# A nanobody against MSMEG_3845

The target was the UPF0235 protein MSMEG_3845 from Mycolicibacterium smegmatis.

Target sequence: MSETVVVRVKPGSRKGPLVETADDGTLTIYVQERAVDGKANAAVTKLLAAHLGVPPSRVELASGATARLKRFRIS

Starting nanobody, numbered sequentially along the chain: QVQLQESGGGLVQAGGSLRLSCVASGRTLSAFYMVWFRQAPGKERKFVAAILFRASNYAESVKGRFTISRDNAKNTVHLQMNSLKPEDTAVYYCHSYDGGLGENYWGKGTQVTVSS

Predicted starting complex, target first:
Amino acid sequence: MSETVVVRVKPGSRKGPLVETADDGTLTIYVQERAVDGKANAAVTKLLAAHLGVPPSRVELASGATARLKRFRIS
Amino acid sequence: QVQLQESGGGLVQAGGSLRLSCVASGRTLSAFYMVWFRQAPGKERKFVAAILFRASNYAESVKGRFTISRDNAKNTVHLQMNSLKPEDTAVYYCHSYDGGLGENYWGKGTQVTVSS
């Protein structure tokens, strides 16, 4: 069974690494990696996998690679 | 189509406990992002607790007092509320976020009233 979740990403944030739910209910992921380095997506994927307690290989960026709202598939 | 039904609200004295339930029909919610919100009179709806898979998040004001859990066999999400305070008085809503399909599912709400 796979699921899709939409997360808001805050790259380049001293608050990271952190996974929290915002006041509006949106799952929000803070990472220190900057978007311009191209490493933010990998850091988000790893942090999300750790948060969910699943191996990173089960967490895949499905859309929004360059967007602040990203959709992940979790297999 | 998803339908959400909350139950378990009521009147309780400060320091007491309540257990809210949200039963879903129409889709299996076992892996979906499920959120409890609450809305006090005249205030905006605020996040209380969320669960995705086995991971849970809480608003700071309820950490250590409230516990969100999921019963996949019954397609139900629970909110165990302990050490209740008058400030917890609100209508509590169950919400299912549909992962970017543009649909948000809300229950009708259940009233929780905490007397001093």

Every structure and effect described here came from a prediction model, and real binding may differ.

## The CDR loops and target Thr21

We began with three swaps in the nanobody: Phe32 to Leu, Tyr33 to Arg and Gly100 to Ser. Predicted binding was essentially unchanged, so the starting design remained the running best. Arg33 kept the tyrosine's hydrogen bonds to target Thr21 and the target Gly25 backbone, but not its packing on target Leu27. Leu32 only grazed target Glu3, where the phenylalanine had rested, and binder Asn57 switched its hydrogen bond from target Thr21 to His51.

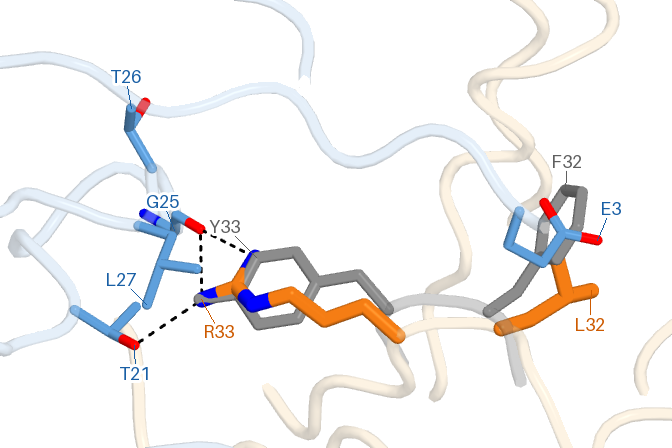
Tyr33 to Arg and Phe32 to Leu, with old side chains in gray, new ones in orange, and target residues including Glu3, Thr21, Gly25 and Leu27 in blue. Only one of the repeated predictions is pictured each time, with dashes for its possible hydrogen bonds; the text counts only contacts that most of the models share.

The next step changed Ser56 to Ile in CDR2, and the variant was predicted to bind more weakly. The model could not place it reliably on the target. Since the serine had made no steady contact, no lost interaction explained the result.

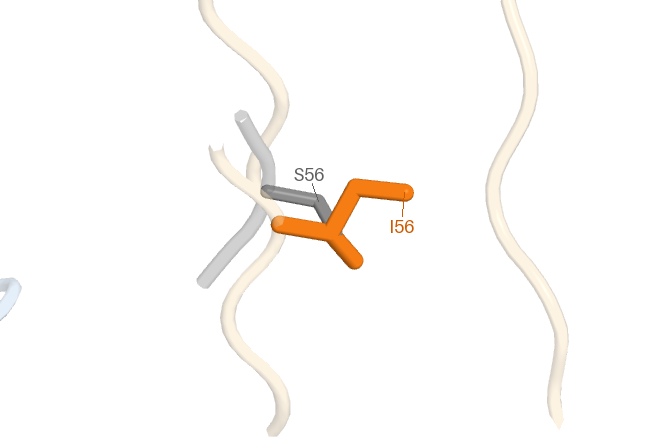
Ser56 to Ile, with no target residue near enough to be drawn.

Next door, Asn57 to Tyr also weakened predicted binding. The asparagine had hydrogen-bonded to target Thr21, whereas the tyrosine variant had no dependable binding mode. Perhaps the ring was too large for a spot that suited a short polar group.

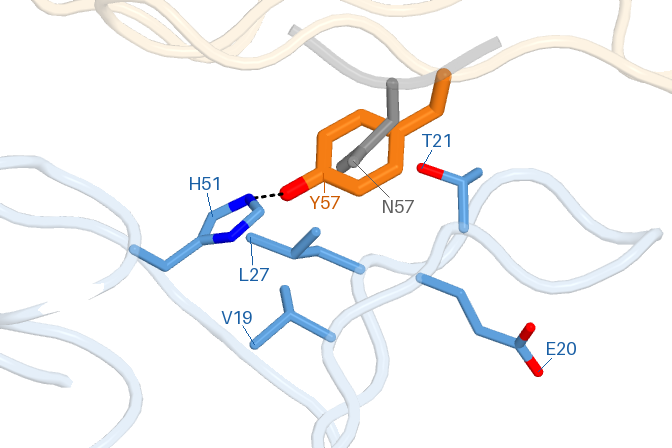
Asn57 to Tyr near target Val19, Glu20, Thr21 and His51.

## CDR3 and the target loop at Asp24

With Tyr97 to Arg, the nanobody was predicted to bind more tightly, and this became the running best. The tyrosine had lain against target Val6. The arginine instead hydrogen-bonded to the backbone of target Asp24 and Gly25, and packed on Gly25. A long side chain tipped with hydrogen-bond donors probably suited the exposed carbonyls of this acidic loop.

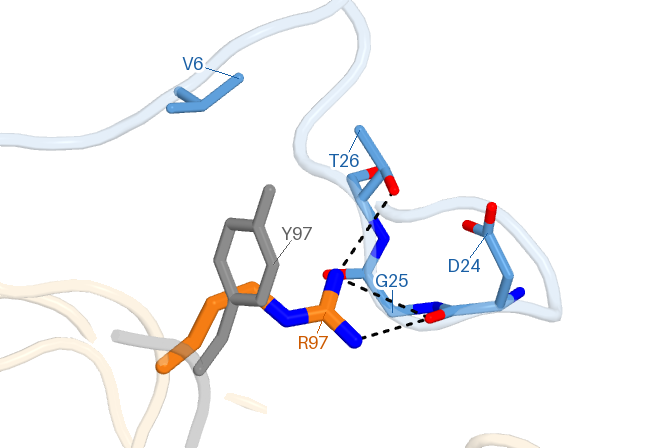
Tyr97 to Arg beside target Val6, Asp24 and Gly25.

## CDR1 and CDR2 between target Thr21 and Leu52

On that new background, Asn57 to Thr gave a design predicted to bind more weakly. Threonine preserved the hydrogen bond to target Thr21 but lost the asparagine's packing against it, which may have been the cost in this setting.

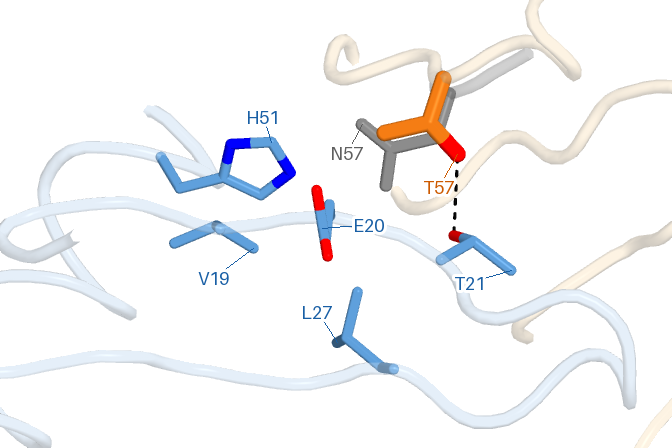
Asn57 to Thr near target Val19, Glu20 and Thr21.

Then came Leu52 to Pro, Phe53 to Trp and Ala55 to Leu, which together were predicted to bind far more weakly. No trustworthy complex emerged, but consider what had been there. Binder Leu52 had packed on target Val5 and Leu52, binder Phe53 on target Val54 and Ile74, and binder Ala55 on target His51 and Leu52. Proline could have distorted the loop, or the larger residues could have crowded this mostly hydrophobic patch. The step could not separate those possibilities.

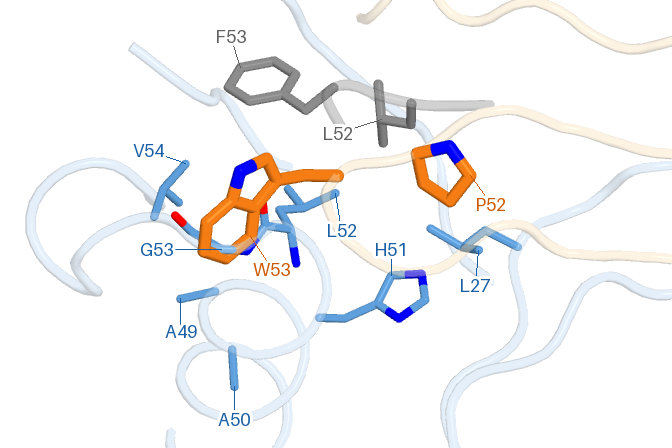
Phe53 to Trp and Leu52 to Pro, laid onto the earlier design's pose, near target Leu27, His51, Leu52 and Val54.

Combining Ser30 to Tyr, Tyr33 to His and Gly100 to Val likewise caused a large drop in predicted binding, and left the docking uncertain. Binder Ser30 had only brushed target Met1, but Tyr33 had hydrogen-bonded to the target Gly25 backbone, and Gly100 had used its own backbone to bond to target Thr4. A shorter histidine or a branched valine might have disrupted those links.

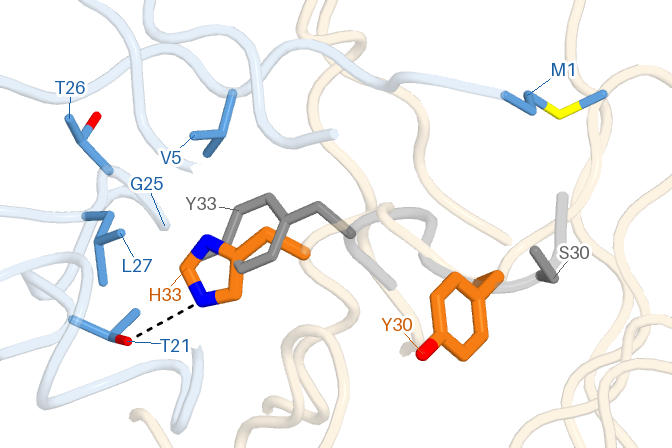
Tyr33 to His and Ser30 to Tyr, with target Met1, Thr21, Gly25 and Leu27.

The following step joined Phe32 to Asp, Ala50 to Tyr and Arg54 to Leu, and the result was predicted to bind more weakly. Yet it had gained contacts. Binder Tyr50 hydrogen-bonded to target Thr21 and His51 and packed on Thr21 and Leu27, while binder Leu54 formed a backbone bond with target Leu52. Asp32, however, put a negative charge beside target Glu3. That repulsion was a plausible culprit, though it was never tested alone.

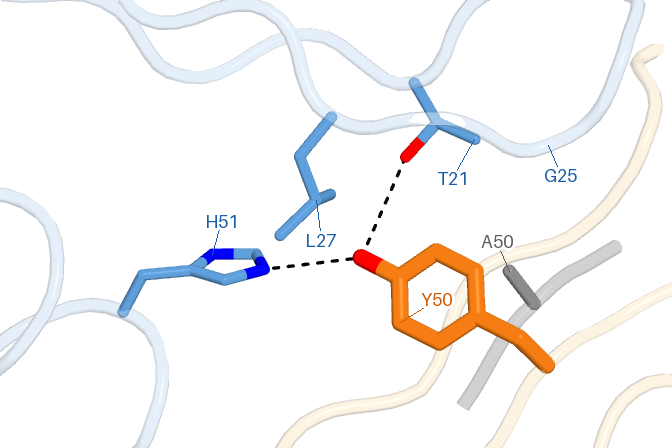
Ala50 to Tyr among target Thr21, Gly25, Leu27 and His51.

Phe32 to Ala, Ala55 to Gly and Gly100 to Ala produced a design predicted to bind more tightly, and all three were carried forward. Ala32 gave up most of the contact with target Glu3, and Ala100 lost the bond to target Thr4. In exchange, backbone met backbone: binder Gly55 bonded to target His51, binder Arg54 to target Leu52, and binder Gly99 to target Thr4. Trimming side chains may have let the main chains approach, although no single swap could claim the gain.

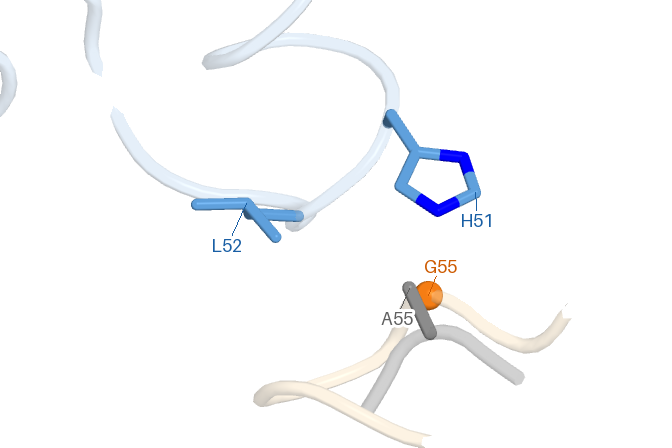
Ala55 to Gly beside target His51 and Leu52.

Now Asn57 to Thr returned, and this time it was predicted to bind more tightly, joining the running best. Threonine retained the hydrogen bond to target Thr21 and the packing on Glu20, and added packing on Val19. Notice that the same swap had opposite effects in different backgrounds. The preceding changes may have seated CDR2 so that threonine's methyl group found a use.

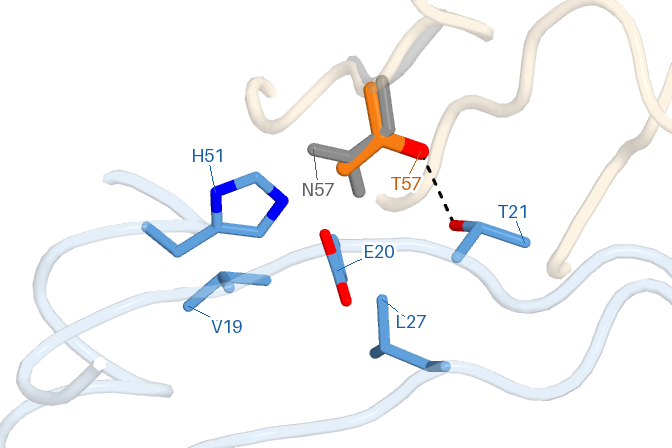
Asn57 to Thr in the updated design, against target Val19, Glu20 and Thr21.

## The target's first strand and the Gly25 backbone

Ala100 to Leu made no real difference to predicted binding, so alanine stayed. The alanine had skimmed target Thr4, and the leucine merely skimmed Thr4 and Arg71. Apparently there was no pocket here for a larger hydrophobic group to fill.

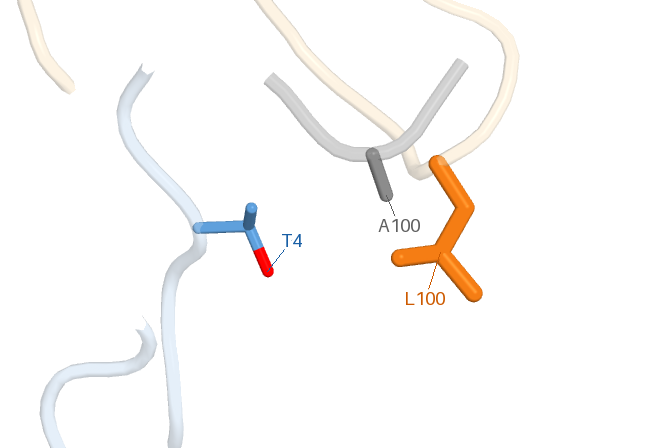
Ala100 to Leu next to target Thr4.

After Tyr33 to Trp, the nanobody was predicted to bind far more weakly. Tryptophan packed on target Val5 and Leu27, but the tyrosine's hydrogen bonds to target Thr21 and the Gly25 backbone were gone. Because this swap came alone, it was good evidence that hydrophobic bulk could not replace a well-placed polar tip.

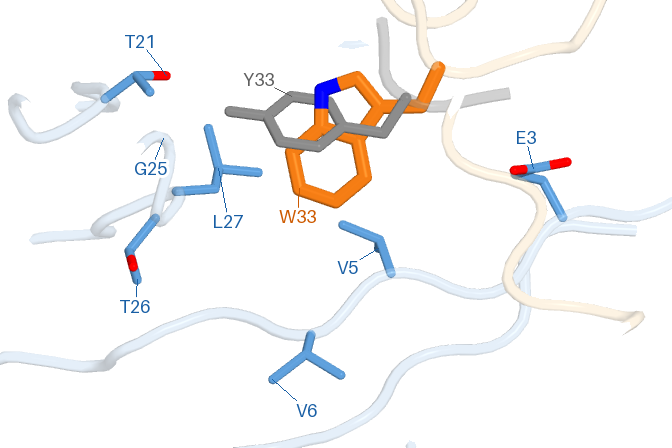
Tyr33 to Trp amid target Val5, Thr21, Gly25 and Leu27.

Ser30 to Arg, Tyr33 to Leu and Gly55 to Lys, made together, sharply weakened predicted binding. The model found no convincing placement. Binder Ser30 had lacked a steady partner, but leucine could not supply Tyr33's hydrogen bonds, and lysine put a long side chain where glycine had sat beside target His51 and Leu52. Either might have done the damage.

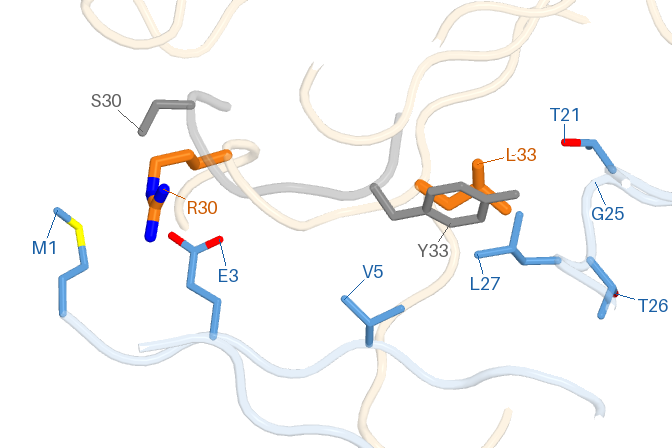
Tyr33 to Leu and Ser30 to Arg, with target Met1, Glu3, Thr21 and Gly25.

A variant carrying Tyr33 to His, Leu52 to Gln and Arg97 to Lys was also predicted to bind much more weakly, with its position on the target unresolved. It disturbed Tyr33's polar contacts, Arg97's bond to the target Asp24 backbone, and binder Leu52's packing on target Val5 and Leu52. A polar glutamine seemed a poor match for that greasy surface, but the blame could not be assigned.

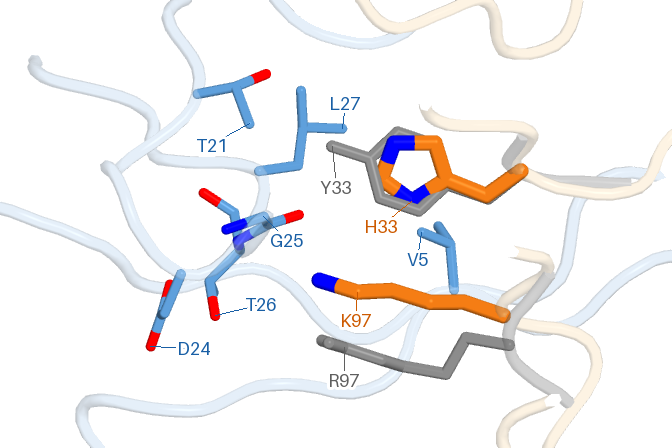
Tyr33 to His and Arg97 to Lys, laid onto the earlier design's pose, near target Thr21, Asp24 and Gly25.

## CDR2 at target His51

Tried on the current design, Ser56 to Ile was predicted to bind more tightly and was kept, reversing its earlier result. Both residues made only glancing contact with target His51. Elsewhere, binder Phe53 gained packing on target Val54, while binder Thr57 lost it on target Val19. These shifts did not clearly explain the improvement, which may have come from the loop's shape.

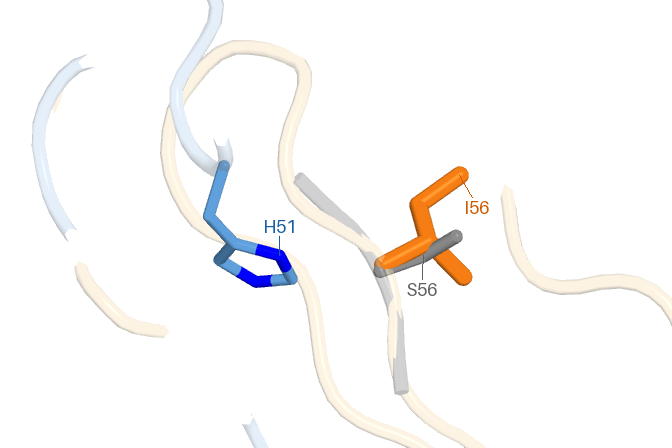
Ser56 to Ile near target His51.

Gly55 to Ser added only a small side chain, and the design was predicted to bind far more weakly. Serine packed on target His51 and hydrogen-bonded to it, but glycine's backbone-to-backbone bond disappeared. So did the backbone pairing of binder Gly99 with target Thr4, although binder Asp98 picked up a bond to that residue. The close fit seemed to depend on glycine's small size or backbone freedom.

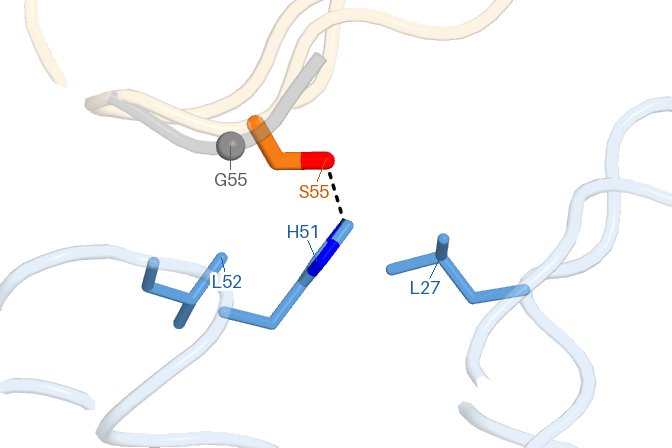
Gly55 to Ser beside target Leu27, His51 and Leu52.

## The interface rim, from target Arg71 to Gly53

Leu29 to Val, Tyr33 to Arg and Gly102 to Asp were together predicted to bind more tightly, giving a new running best. Binder position 29 had no steady contact before or after. Arg33 maintained the bond to the target Gly25 backbone, bonded to target Thr21, and packed on Leu27 where the tyrosine had packed on Val5. Asp102 formed a salt bridge with target Arg71, which the glycine had not contacted.

Meanwhile, binder Arg97 left the Asp24 loop for target Val6, coming close to the like charge of target Arg71. Asp102 may have offset that repulsion. Its salt bridge was an appealing explanation for the gain, since Arg33 had earlier been part of a neutral combination, but no variant isolated it.

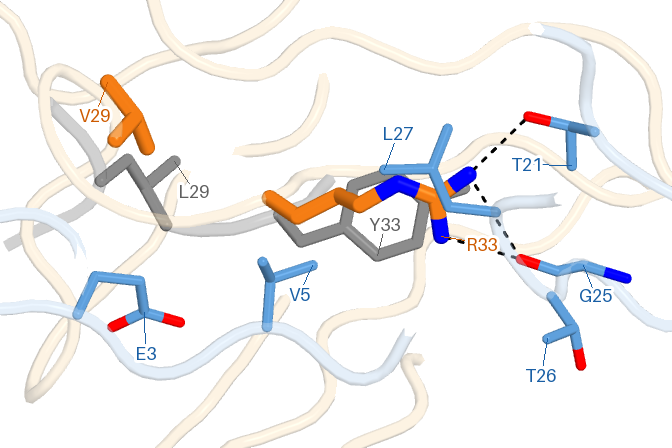
Tyr33 to Arg and Leu29 to Val, with target Val5, Thr21, Gly25 and Leu27.

With Thr28 to Val, Ala31 to Asn and Arg54 to Asn, predicted binding stayed about level, and the swaps were not kept. Binder positions 28 and 31 had at most faint contact with target Met1 and Glu3. Asn54 lost the packing on target Gly53 but retained the backbone bond to target Leu52, an interaction that many side chains could support.

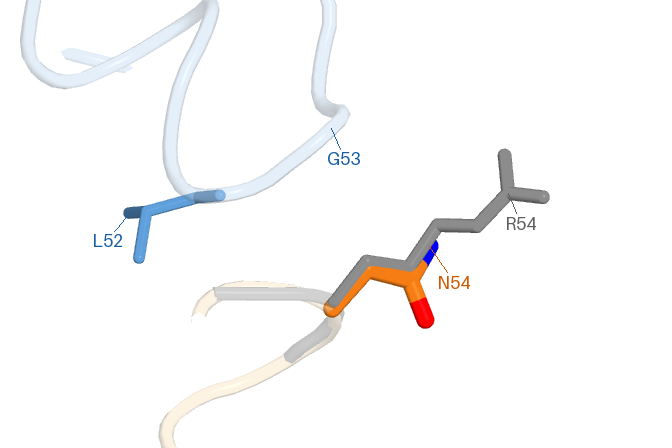
Arg54 to Asn beside target Leu52 and Gly53.

## The whole interface

The best design overall carried Leu29 to Val, Phe32 to Ala, Tyr33 to Arg, Ala55 to Gly, Ser56 to Ile, Asn57 to Thr, Tyr97 to Arg, Gly100 to Ala and Gly102 to Asp. It was predicted to bind far more tightly than the start, with a confidently modelled interface.

Final nanobody: QVQLQESGGGLVQAGGSLRLSCVASGRTVSAARMVWFRQAPGKERKFVAAILFRGITYAESVKGRFTISRDNAKNTVHLQMNSLKPEDTAVYYCHSRDGALDENYWGKGTQVTVSS

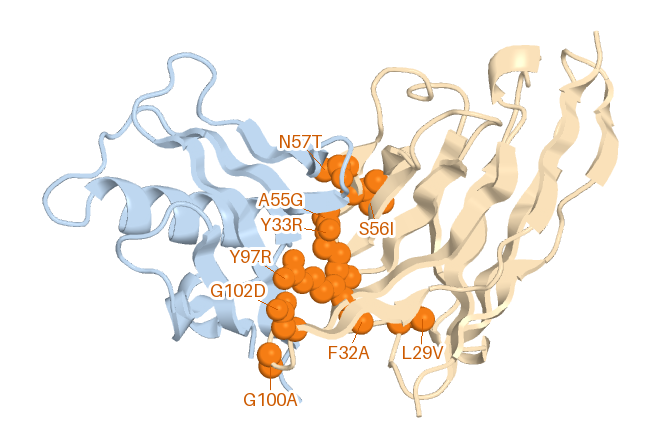
The final complex, with the target in pale blue, the binder in pale orange and the side chains that differ from the start as orange spheres.

So what did this target want? At binder position 33, the predictions favored a long side chain with a polar tip, Tyr or Arg, reaching target Thr21 and the Gly25 backbone. In CDR2 they favored hydrophobic Leu52 and Phe53 against target Val5, Leu52, Val54 and Ile74, with Gly55 allowing backbone pairing at target His51. Ile56 and the small, polar Thr57 helped only in the later backgrounds.

In CDR3, the predictions favored Arg over Tyr at 97, and the best design paired Gly99 with the target Thr4 backbone and acidic Asp102 with target Arg71. Unchanged binder residues completed the surface: Phe37 and Phe47 lay on the target loop from Asp23 to Gly25, while Lys46 and Arg27 formed salt bridges with target Asp23 and Glu3, respectively.

The clearest things to avoid were Trp at binder position 33 and even a serine in place of Gly55. Tyr at 57 was also disfavored. So were His or Leu at 33, Pro or Gln at 52, and an acid facing target Glu3, though those appeared only in combinations. Above all, the predictions favored close backbone fit and well-placed polar groups over added bulk.